The target was a PilZ domain-containing protein: MSIDNRRAPRFRDFARARLDELCHMSGYLEDISLHGCRVRFPHSFEIDTDQEYTLSILPTLRSGLREFSLRVQPQWTEASADSIEIGFCVLPSPGIQLYGRYVELLSRLEVEQLQEA

The starting minibinder was: MSEIERLAEIYAEVLREVLRELREEGREENEKDIRLIEQMLEFYRDGEAAAASIYAIYTVRRLRRRAARQ

A model of the two together, with the target as the first chain:
């Protein structure tokens, strides 16, 4: 069984994200999984899919997690007139532990919401 | 068992299979990868399964790209 062929579940939160190397405005985390995350920024800018960047994630208060940073590489982009959506993969960095805990937390919160409904 | 926990178990099994294959090859150039995978499997035992799985995804992809070029 190949890791690349296994689709990981994706979770949602209203977290903010910053890509300070390219953009002074924060964006929003659209979803997150073990494989990576999607982020949308409120204006378009150039980004190189062959480069690595530092992405800061600012989780919501319900997570109990503080802001953390991780190394990422853009896999694809989708730009419009006034926004850009970027799909990132996660690279080795110290932030992976907090990223992993965040994914696990959101997974548990999603299950709890479904059961309470 | 959460879906993340289930995936982590699958990824740990893949890592053990890759480790066995690297050890069976017996090549000196595999020694760094063997030690890295052993460290990842320790993260699974230490309860950091999601972080270990993220490392596993990256490492398996890298090793497979290297093998495809050979």
């Amino acid at each position: 069984m190949s890791i690349d062929n296994r689709r990981a579940p994706r979770f949602r939160d209203f977290a903010r994200a910053r890509l300070d190397e390219l953009c002074h405005m924060s964006g929003y985390l659209e979803d997150i999984s073990l494989h990576g995350c999607r982020v949308r920024f409120p204006h378009s800018f150039e980004i190189d899919t062959d480069q690595e960047y530092t992405l800061s994630i600012l989780p919501t208060l319900r997570s109990g997690l503080r802001e953390f940073s991780l190394r990422v590489q853009p896999q694809w982009t989708e730009a419009s007139a006034d926004s850009i959506e970027i799909g990132f993969c996660v690279l080795p960095s110290p932030g992976i532990q907090l990223y992993g805990r965040y994914v696990e937390l959101l997974s548990r919160l999603e299950v709890e919401q479904l059961q309470e409904a | 068992m959460s879906e993340i926990e289930r995936l982590a178990e699958i990824y740990a099994e893949v890592l053990r299979e890759v480790l066995r294959e690297l050890r069976e090859e017996g090549r000196e150039e595999n020694e760094k990868d063997i030690r890295l995978i052993e460290q990842m499997l320790e993260f699974y035992r230490d309860g950091e399964a999601a972080a270990a799985s993220i490392y596993a995804i990256y490492t398996v992809r890298r090793l497979r790209r290297r093998a495809a070029r050979q």

All structures and binding changes here were computed, not measured.

The first mutant combined A49I and R64Y. Binder Ala49 had no stable contact, while Arg64 hydrogen-bonded to target Ser2. The variant was expected to equal the starting design, which remained the current lead. Ile49 grazed target Glu104, Tyr64 lost Ser2, and the binder shifted. New contacts with target Pro92 and Gln97 may have offset losses near the target's N-terminus.

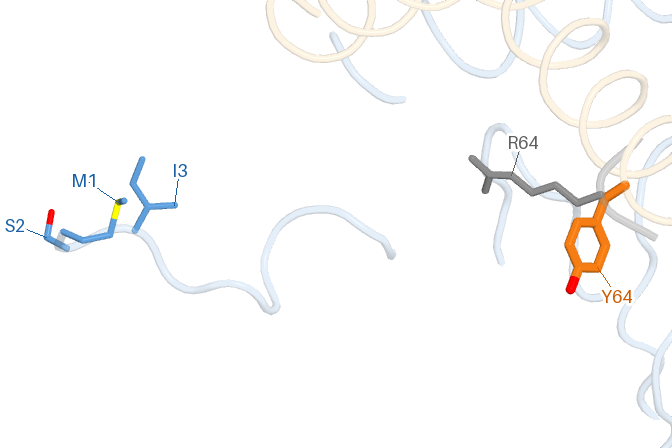
R64Y beside target Met1, Ser2 and Ile3, with the old side chain gray, the new one orange and target residues blue. In every panel, a dashed line is a polar contact in that particular model; the text goes by what most predictions agree on, which may be fewer bonds.

Next came V14L and I54L. Binder Val14 touched target Ile3, and Ile54, on helix 3, sat against target Leu34, Val90, Ile96 and Tyr99. Predicted affinity went down. No reliable pose emerged. That hydrophobic patch may prefer isoleucine's shape, though V14L could also have been responsible.

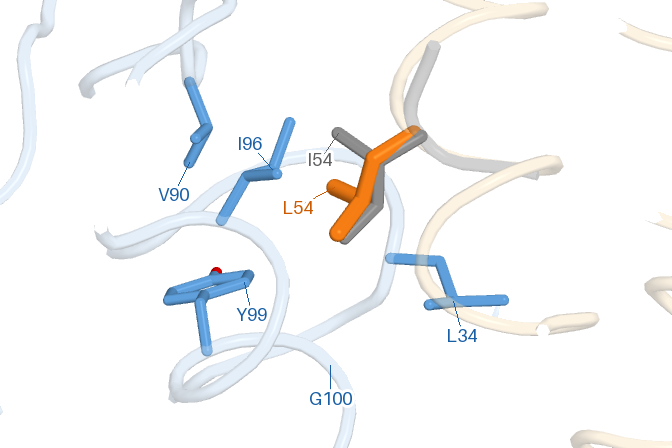
I54L among target Leu34, Val90, Ile96 and Tyr99.

E48Q and Y58L changed a loop glutamate salt-bridged to target Arg101 and a helix 3 tyrosine lying on target Leu91 and Pro92. This mutant was modelled to bind about as well as the current lead and was not kept. Gln48 only brushed target Gln97, and Leu58 retained Pro92. The contacts did not explain why losing the salt bridge cost so little.

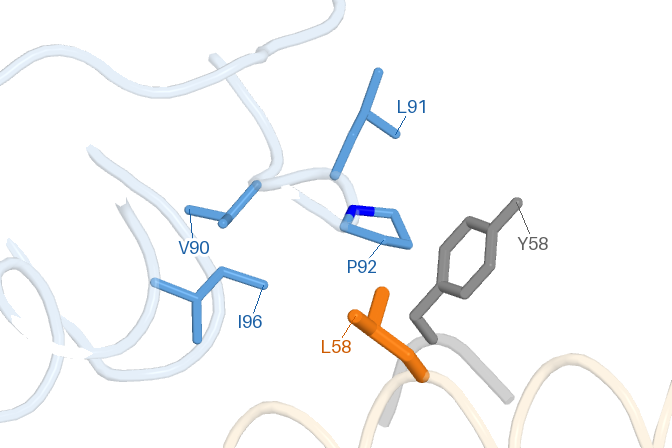
Y58L near target Val90, Leu91, Pro92 and Ile96.

A51L and R64I replaced an alanine touching target Ile96 and Gln97 and the arginine bonded to target Ser2. The computed complex seemed just as tightly bound, so the lead stood. Leu51 kept the same partners and Ile64 had none, suggesting that extra bulk at 51 added little and the Ser2 bond was dispensable.

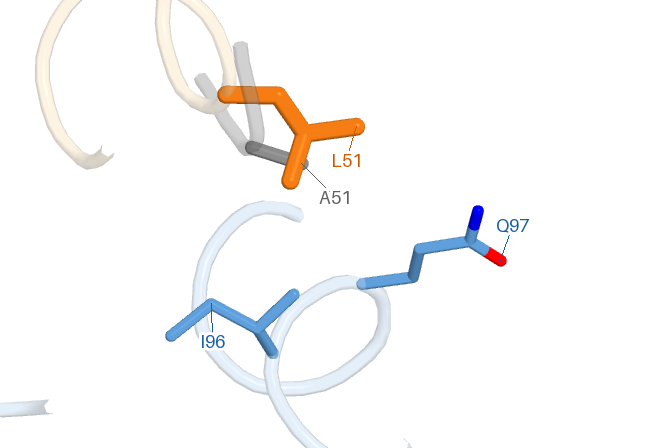
A51L beside target Ile96 and Gln97.

A49P and I54S altered the noncontacting Ala49 and the isoleucine on the target's Leu34/Ile96 patch. The variant was expected to fall short of the current lead. It could not be placed with confidence. A small, polar serine would probably cover that patch poorly, although proline might also have disturbed the start of helix 3.

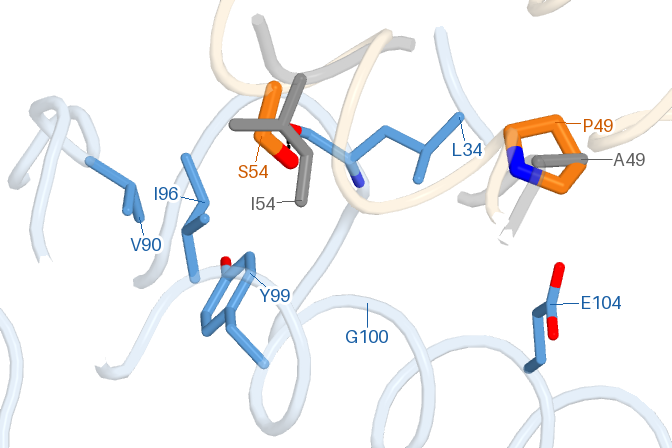
I54S and A49P with target Leu34, Ile96, Tyr99 and Glu104.

R35E and Y58I paired a helix 2 arginine lacking steady contact with the tyrosine on target Leu91 and Pro92. Predicted affinity rose sharply, and this became the current lead. Ile58 kept both partners, while Glu35 made no lasting contact. Binder Leu36 and Phe43 gained target Pro92 and Gln97, respectively, and binder Ile4 traded target Phe11 and Leu34 for Glu104. The compact isoleucine may have let helix 2 settle closer, but its effect could not be separated from the charge reversal.

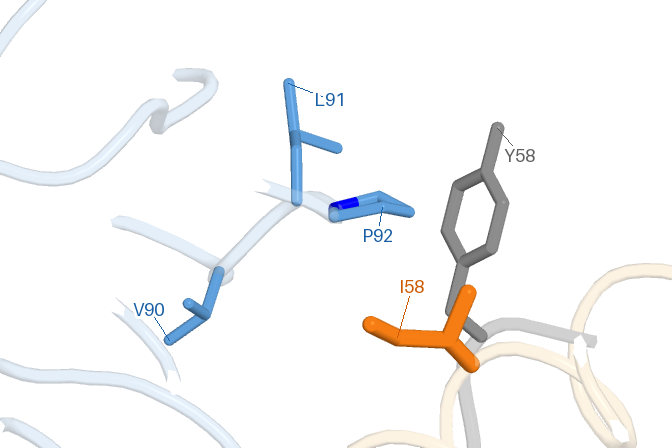
Y58I against target Val90, Leu91 and Pro92.

On that background came L7M, E9R, F43Y and R69A. Binder Leu7 grazed target Leu34, Phe43 rested on target Gln97, and the other two had no stable partners. The mutant was predicted to bind more tightly, and all four mutations were carried forward. Met7 now sat against Leu34, and Tyr43 stayed on Gln97. Methionine's flexible reach and tyrosine's polar edge plausibly suited those partners, though neither was tested alone.

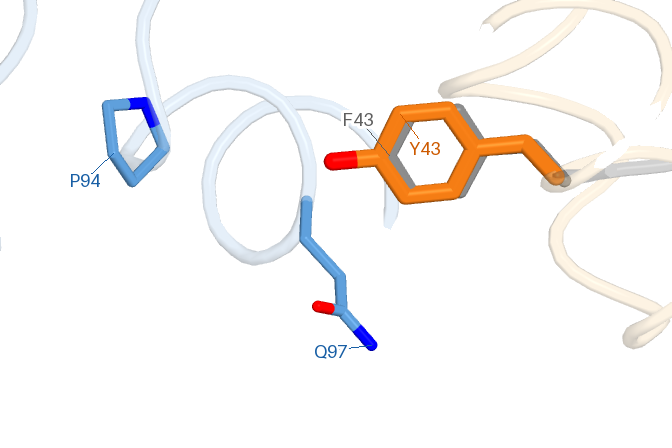
F43Y near target Pro94 and Gln97.

E48D and R64G followed. Binder Glu48 now hydrogen-bonded to target Gln97 as well as pairing with Arg101, while binder Arg64 only skimmed target Ser2. The modelled complex seemed more loosely bound. Asp48 kept the hydrogen bond but lost the salt bridge, probably because it was too short. Gly64 touched nothing and may also have destabilized its helix.

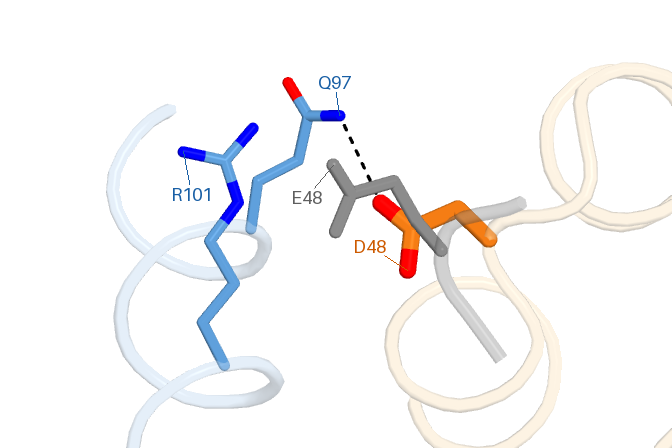
E48D with target Gln97 and Arg101.

Another mutant carried E3Q, Y11F, I57A and I58L. Binder Glu3 had no steady partner, Tyr11 touched target Ile3, Ile57 covered target Leu34 and His35, and Ile58 met target Leu91 and Pro92. It was expected to fall far short of the current lead. Leu58 held its contacts, but Phe11 and Ala57 lost theirs, and binder Met7 left Leu34. Uncovering Leu34 was a likely contributor.

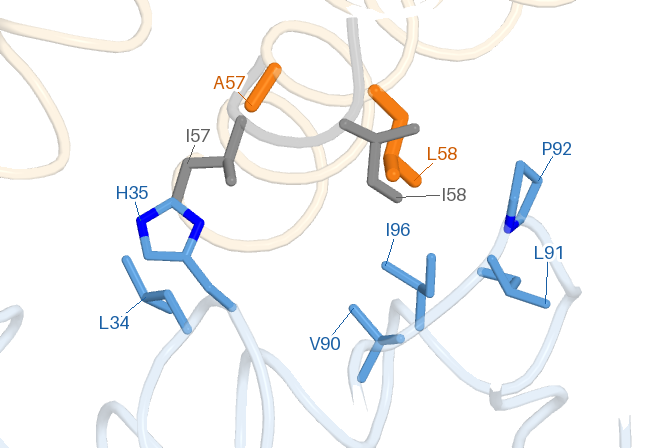
I58L and I57A beside target Leu34, His35, Leu91 and Pro92.

I58V and R64Q changed the isoleucine on target Leu91 and Pro92 and the arginine near target Ser2. Computed affinity dropped steeply, and no trustworthy pose was found. Since position 64 had tolerated earlier replacements, I suspect the loss of one carbon at 58 mattered more.

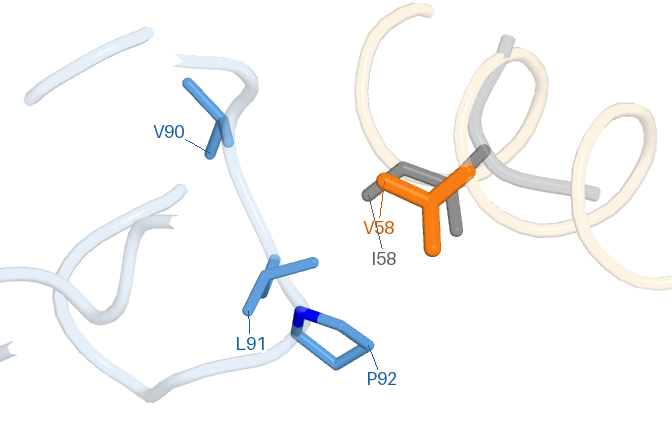
I58V with target Val90, Leu91 and Pro92.

S53V and Y55M both lay on helix 3, where Ser53 brushed target Leu34 and Tyr55 leaned on target Pro92 and Ile96. This mutant was predicted to bind more tightly and became the current lead. Val53 still only brushed Leu34, and Met55 kept just Ile96, so the contacts offered no clear explanation. Methionine may simply have fitted that nonpolar surface more comfortably.

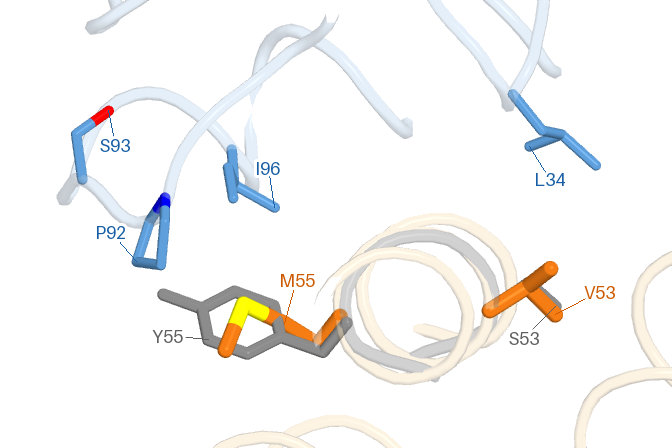
Y55M and S53V near target Leu34, Pro92 and Ile96.

Y43F and A50W replaced the tyrosine on target Gln97 and a helix 3 alanine against target Gly100. The computed complex seemed looser. Phe43 touched target Ile96 and Gln97, and Trp50 spread across target Leu34, Gly100, Val103, Glu104 and Ser107. However, binder Met7 lost Leu34, and binder Ile4 moved from Glu104 to Leu34. The bulky ring may have won its contacts by displacing helix 1.

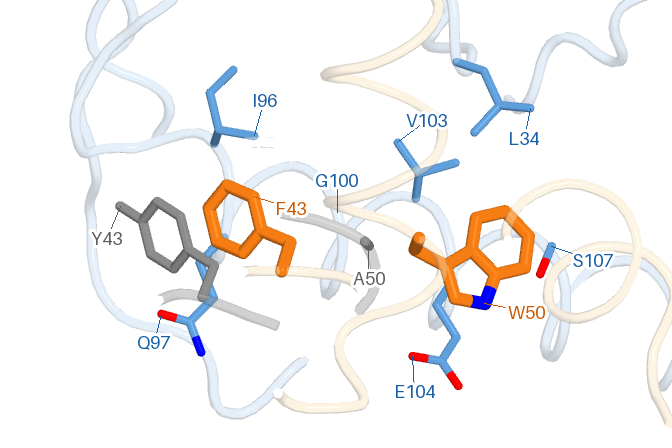
A50W and Y43F with target Leu34, Gln97, Gly100, Val103 and Glu104.

I57A and I58G exchanged the neighboring isoleucines that covered target Leu34 and His35 and target Val90 through Pro92. The variant was expected to bind far less well than the current lead. Neither new residue held a contact. Lost hydrophobic packing was the likely cause, perhaps compounded by glycine's poor helix propensity.

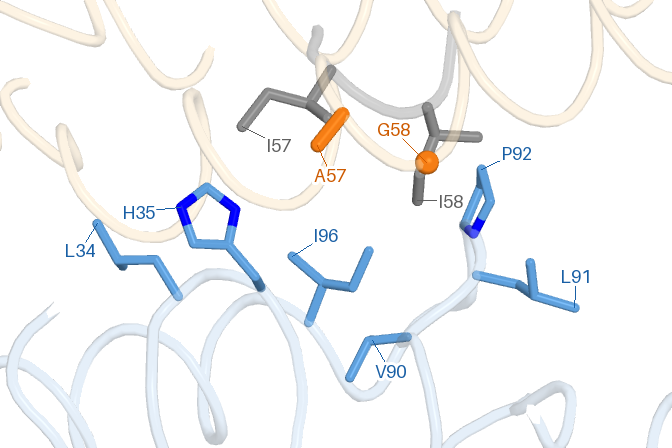
I58G and I57A near target Leu34, His35, Val90, Leu91 and Pro92.

M7Q, Y43E, A50S and I57M changed residues touching target Leu34, Gln97, Gly100 and the Leu34/His35 pair, respectively. Predicted affinity fell a long way, and the pose was uncertain. Putting three more polar side chains at packing positions probably hurt, but no single mutation could be blamed.

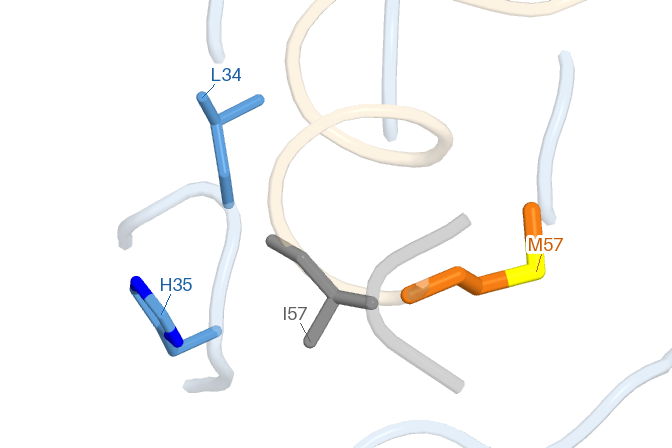
I57M beside target Leu34 and His35, with the variant laid onto the earlier design's pose.

L36Q, Y43H, A51S and I54A altered the binder's contacts with target Pro92, Gln97, Ile96 and the Leu34/Ile96/Tyr99 patch, in that order. This mutant was modelled to bind far more loosely. It had no dependable pose, as with both earlier Ile54 replacements, which hinted that this isoleucine was an anchor, though it was never changed alone.

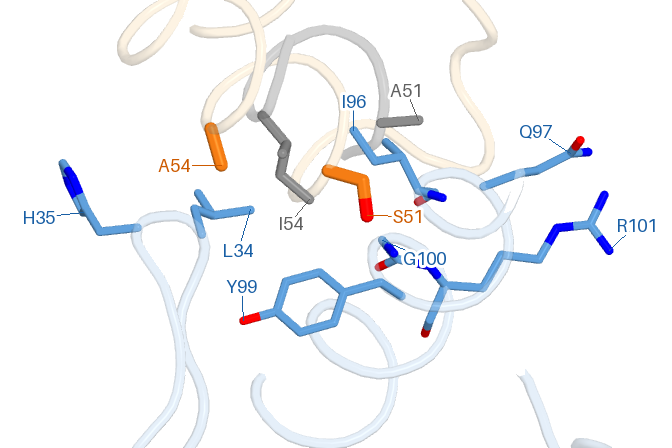
I54A and A51S near target Leu34, Ile96, Gln97 and Tyr99, superimposed on the earlier design's pose.

E48F and I57V replaced the glutamate linking target Gln97 and Arg101 and the isoleucine on target Leu34 and His35. The predicted complex seemed much more loosely bound. Phe48 lay on Gln97 without either polar interaction, and Val57 reached only His35. Both losses plausibly contributed, although the starting design had tolerated losing the salt bridge.

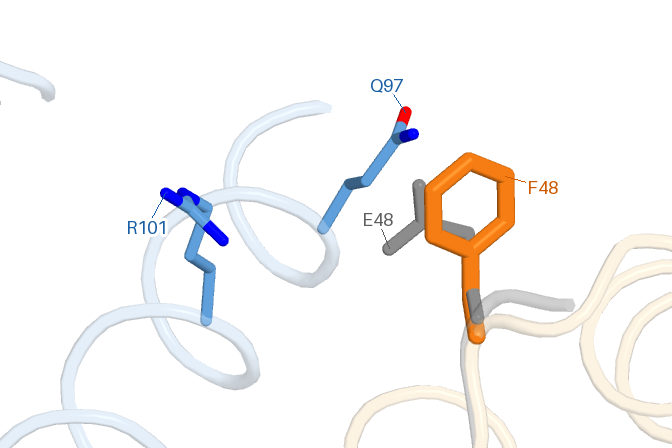
E48F beside target Gln97 and Arg101.

A50V and R61A changed the alanine on target Gly100 and a helix 3 arginine that lightly touched target His35, Cys89 and Val90. The variant was expected to fall far below the current lead. Val50 added target Val103 and Glu104, Ala61 made no contact, and binder Ile4 and Met7 lost their partners. As with tryptophan, bulk at 50 may have crowded helix 1, though removing Arg61 could also have mattered.

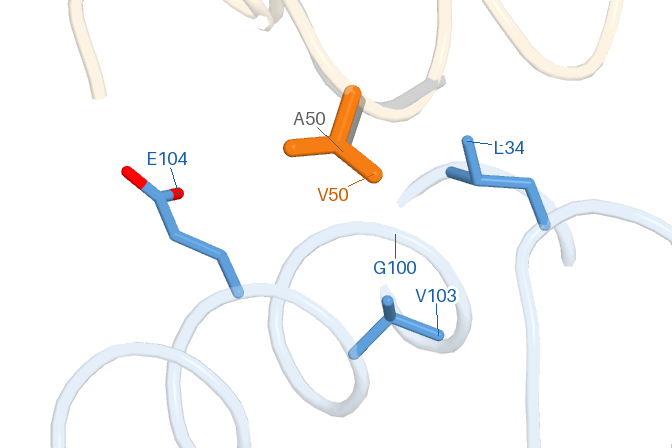
A50V among target Leu34, Gly100, Val103 and Glu104.

The best design overall carried L7M, E9R, R35E, F43Y, S53V, Y55M, Y58I and R69A. It had a confidently modelled interface and was predicted to bind far better than the start. Its sequence was: MSEIERMARIYAEVLREVLRELREEGREENEKDIELIEQMLEYYRDGEAAAAVIMAIITVRRLRRRAAAQ

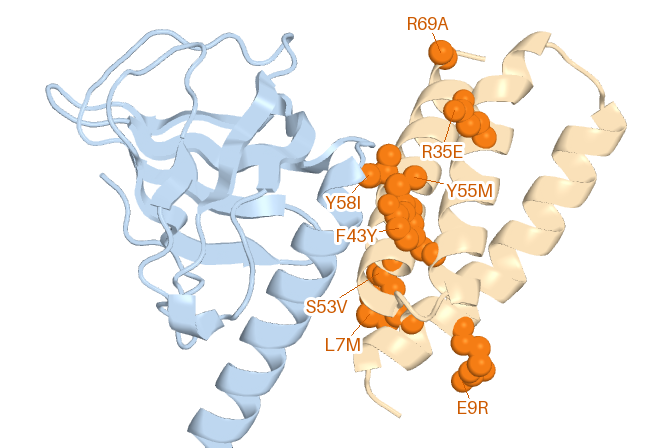
The whole final complex, with the target pale blue, the binder pale orange and side chains that differ from the start as orange spheres.

The predictions favored a hydrophobic helix 3 face built on three isoleucines: Ile54 on target Leu34, Ile96 and Tyr99, Ile57 on target Leu34 and His35, and Ile58 on target Val90 through Pro92. Around these, they favored a small Ala50 opposite target Gly100, Met7 and Met55 on target Leu34 and Ile96, Leu36 on target Pro92, Tyr43 on target Gln97, and a Glu48 long enough to reach target Arg101. Binder position 64 looked permissive. Because mutations always came in groups, these preferences remain inferences, but the predictions argued against shrinking or reshaping the isoleucines, making the hydrophobic face polar, or enlarging position 50 merely to add contacts.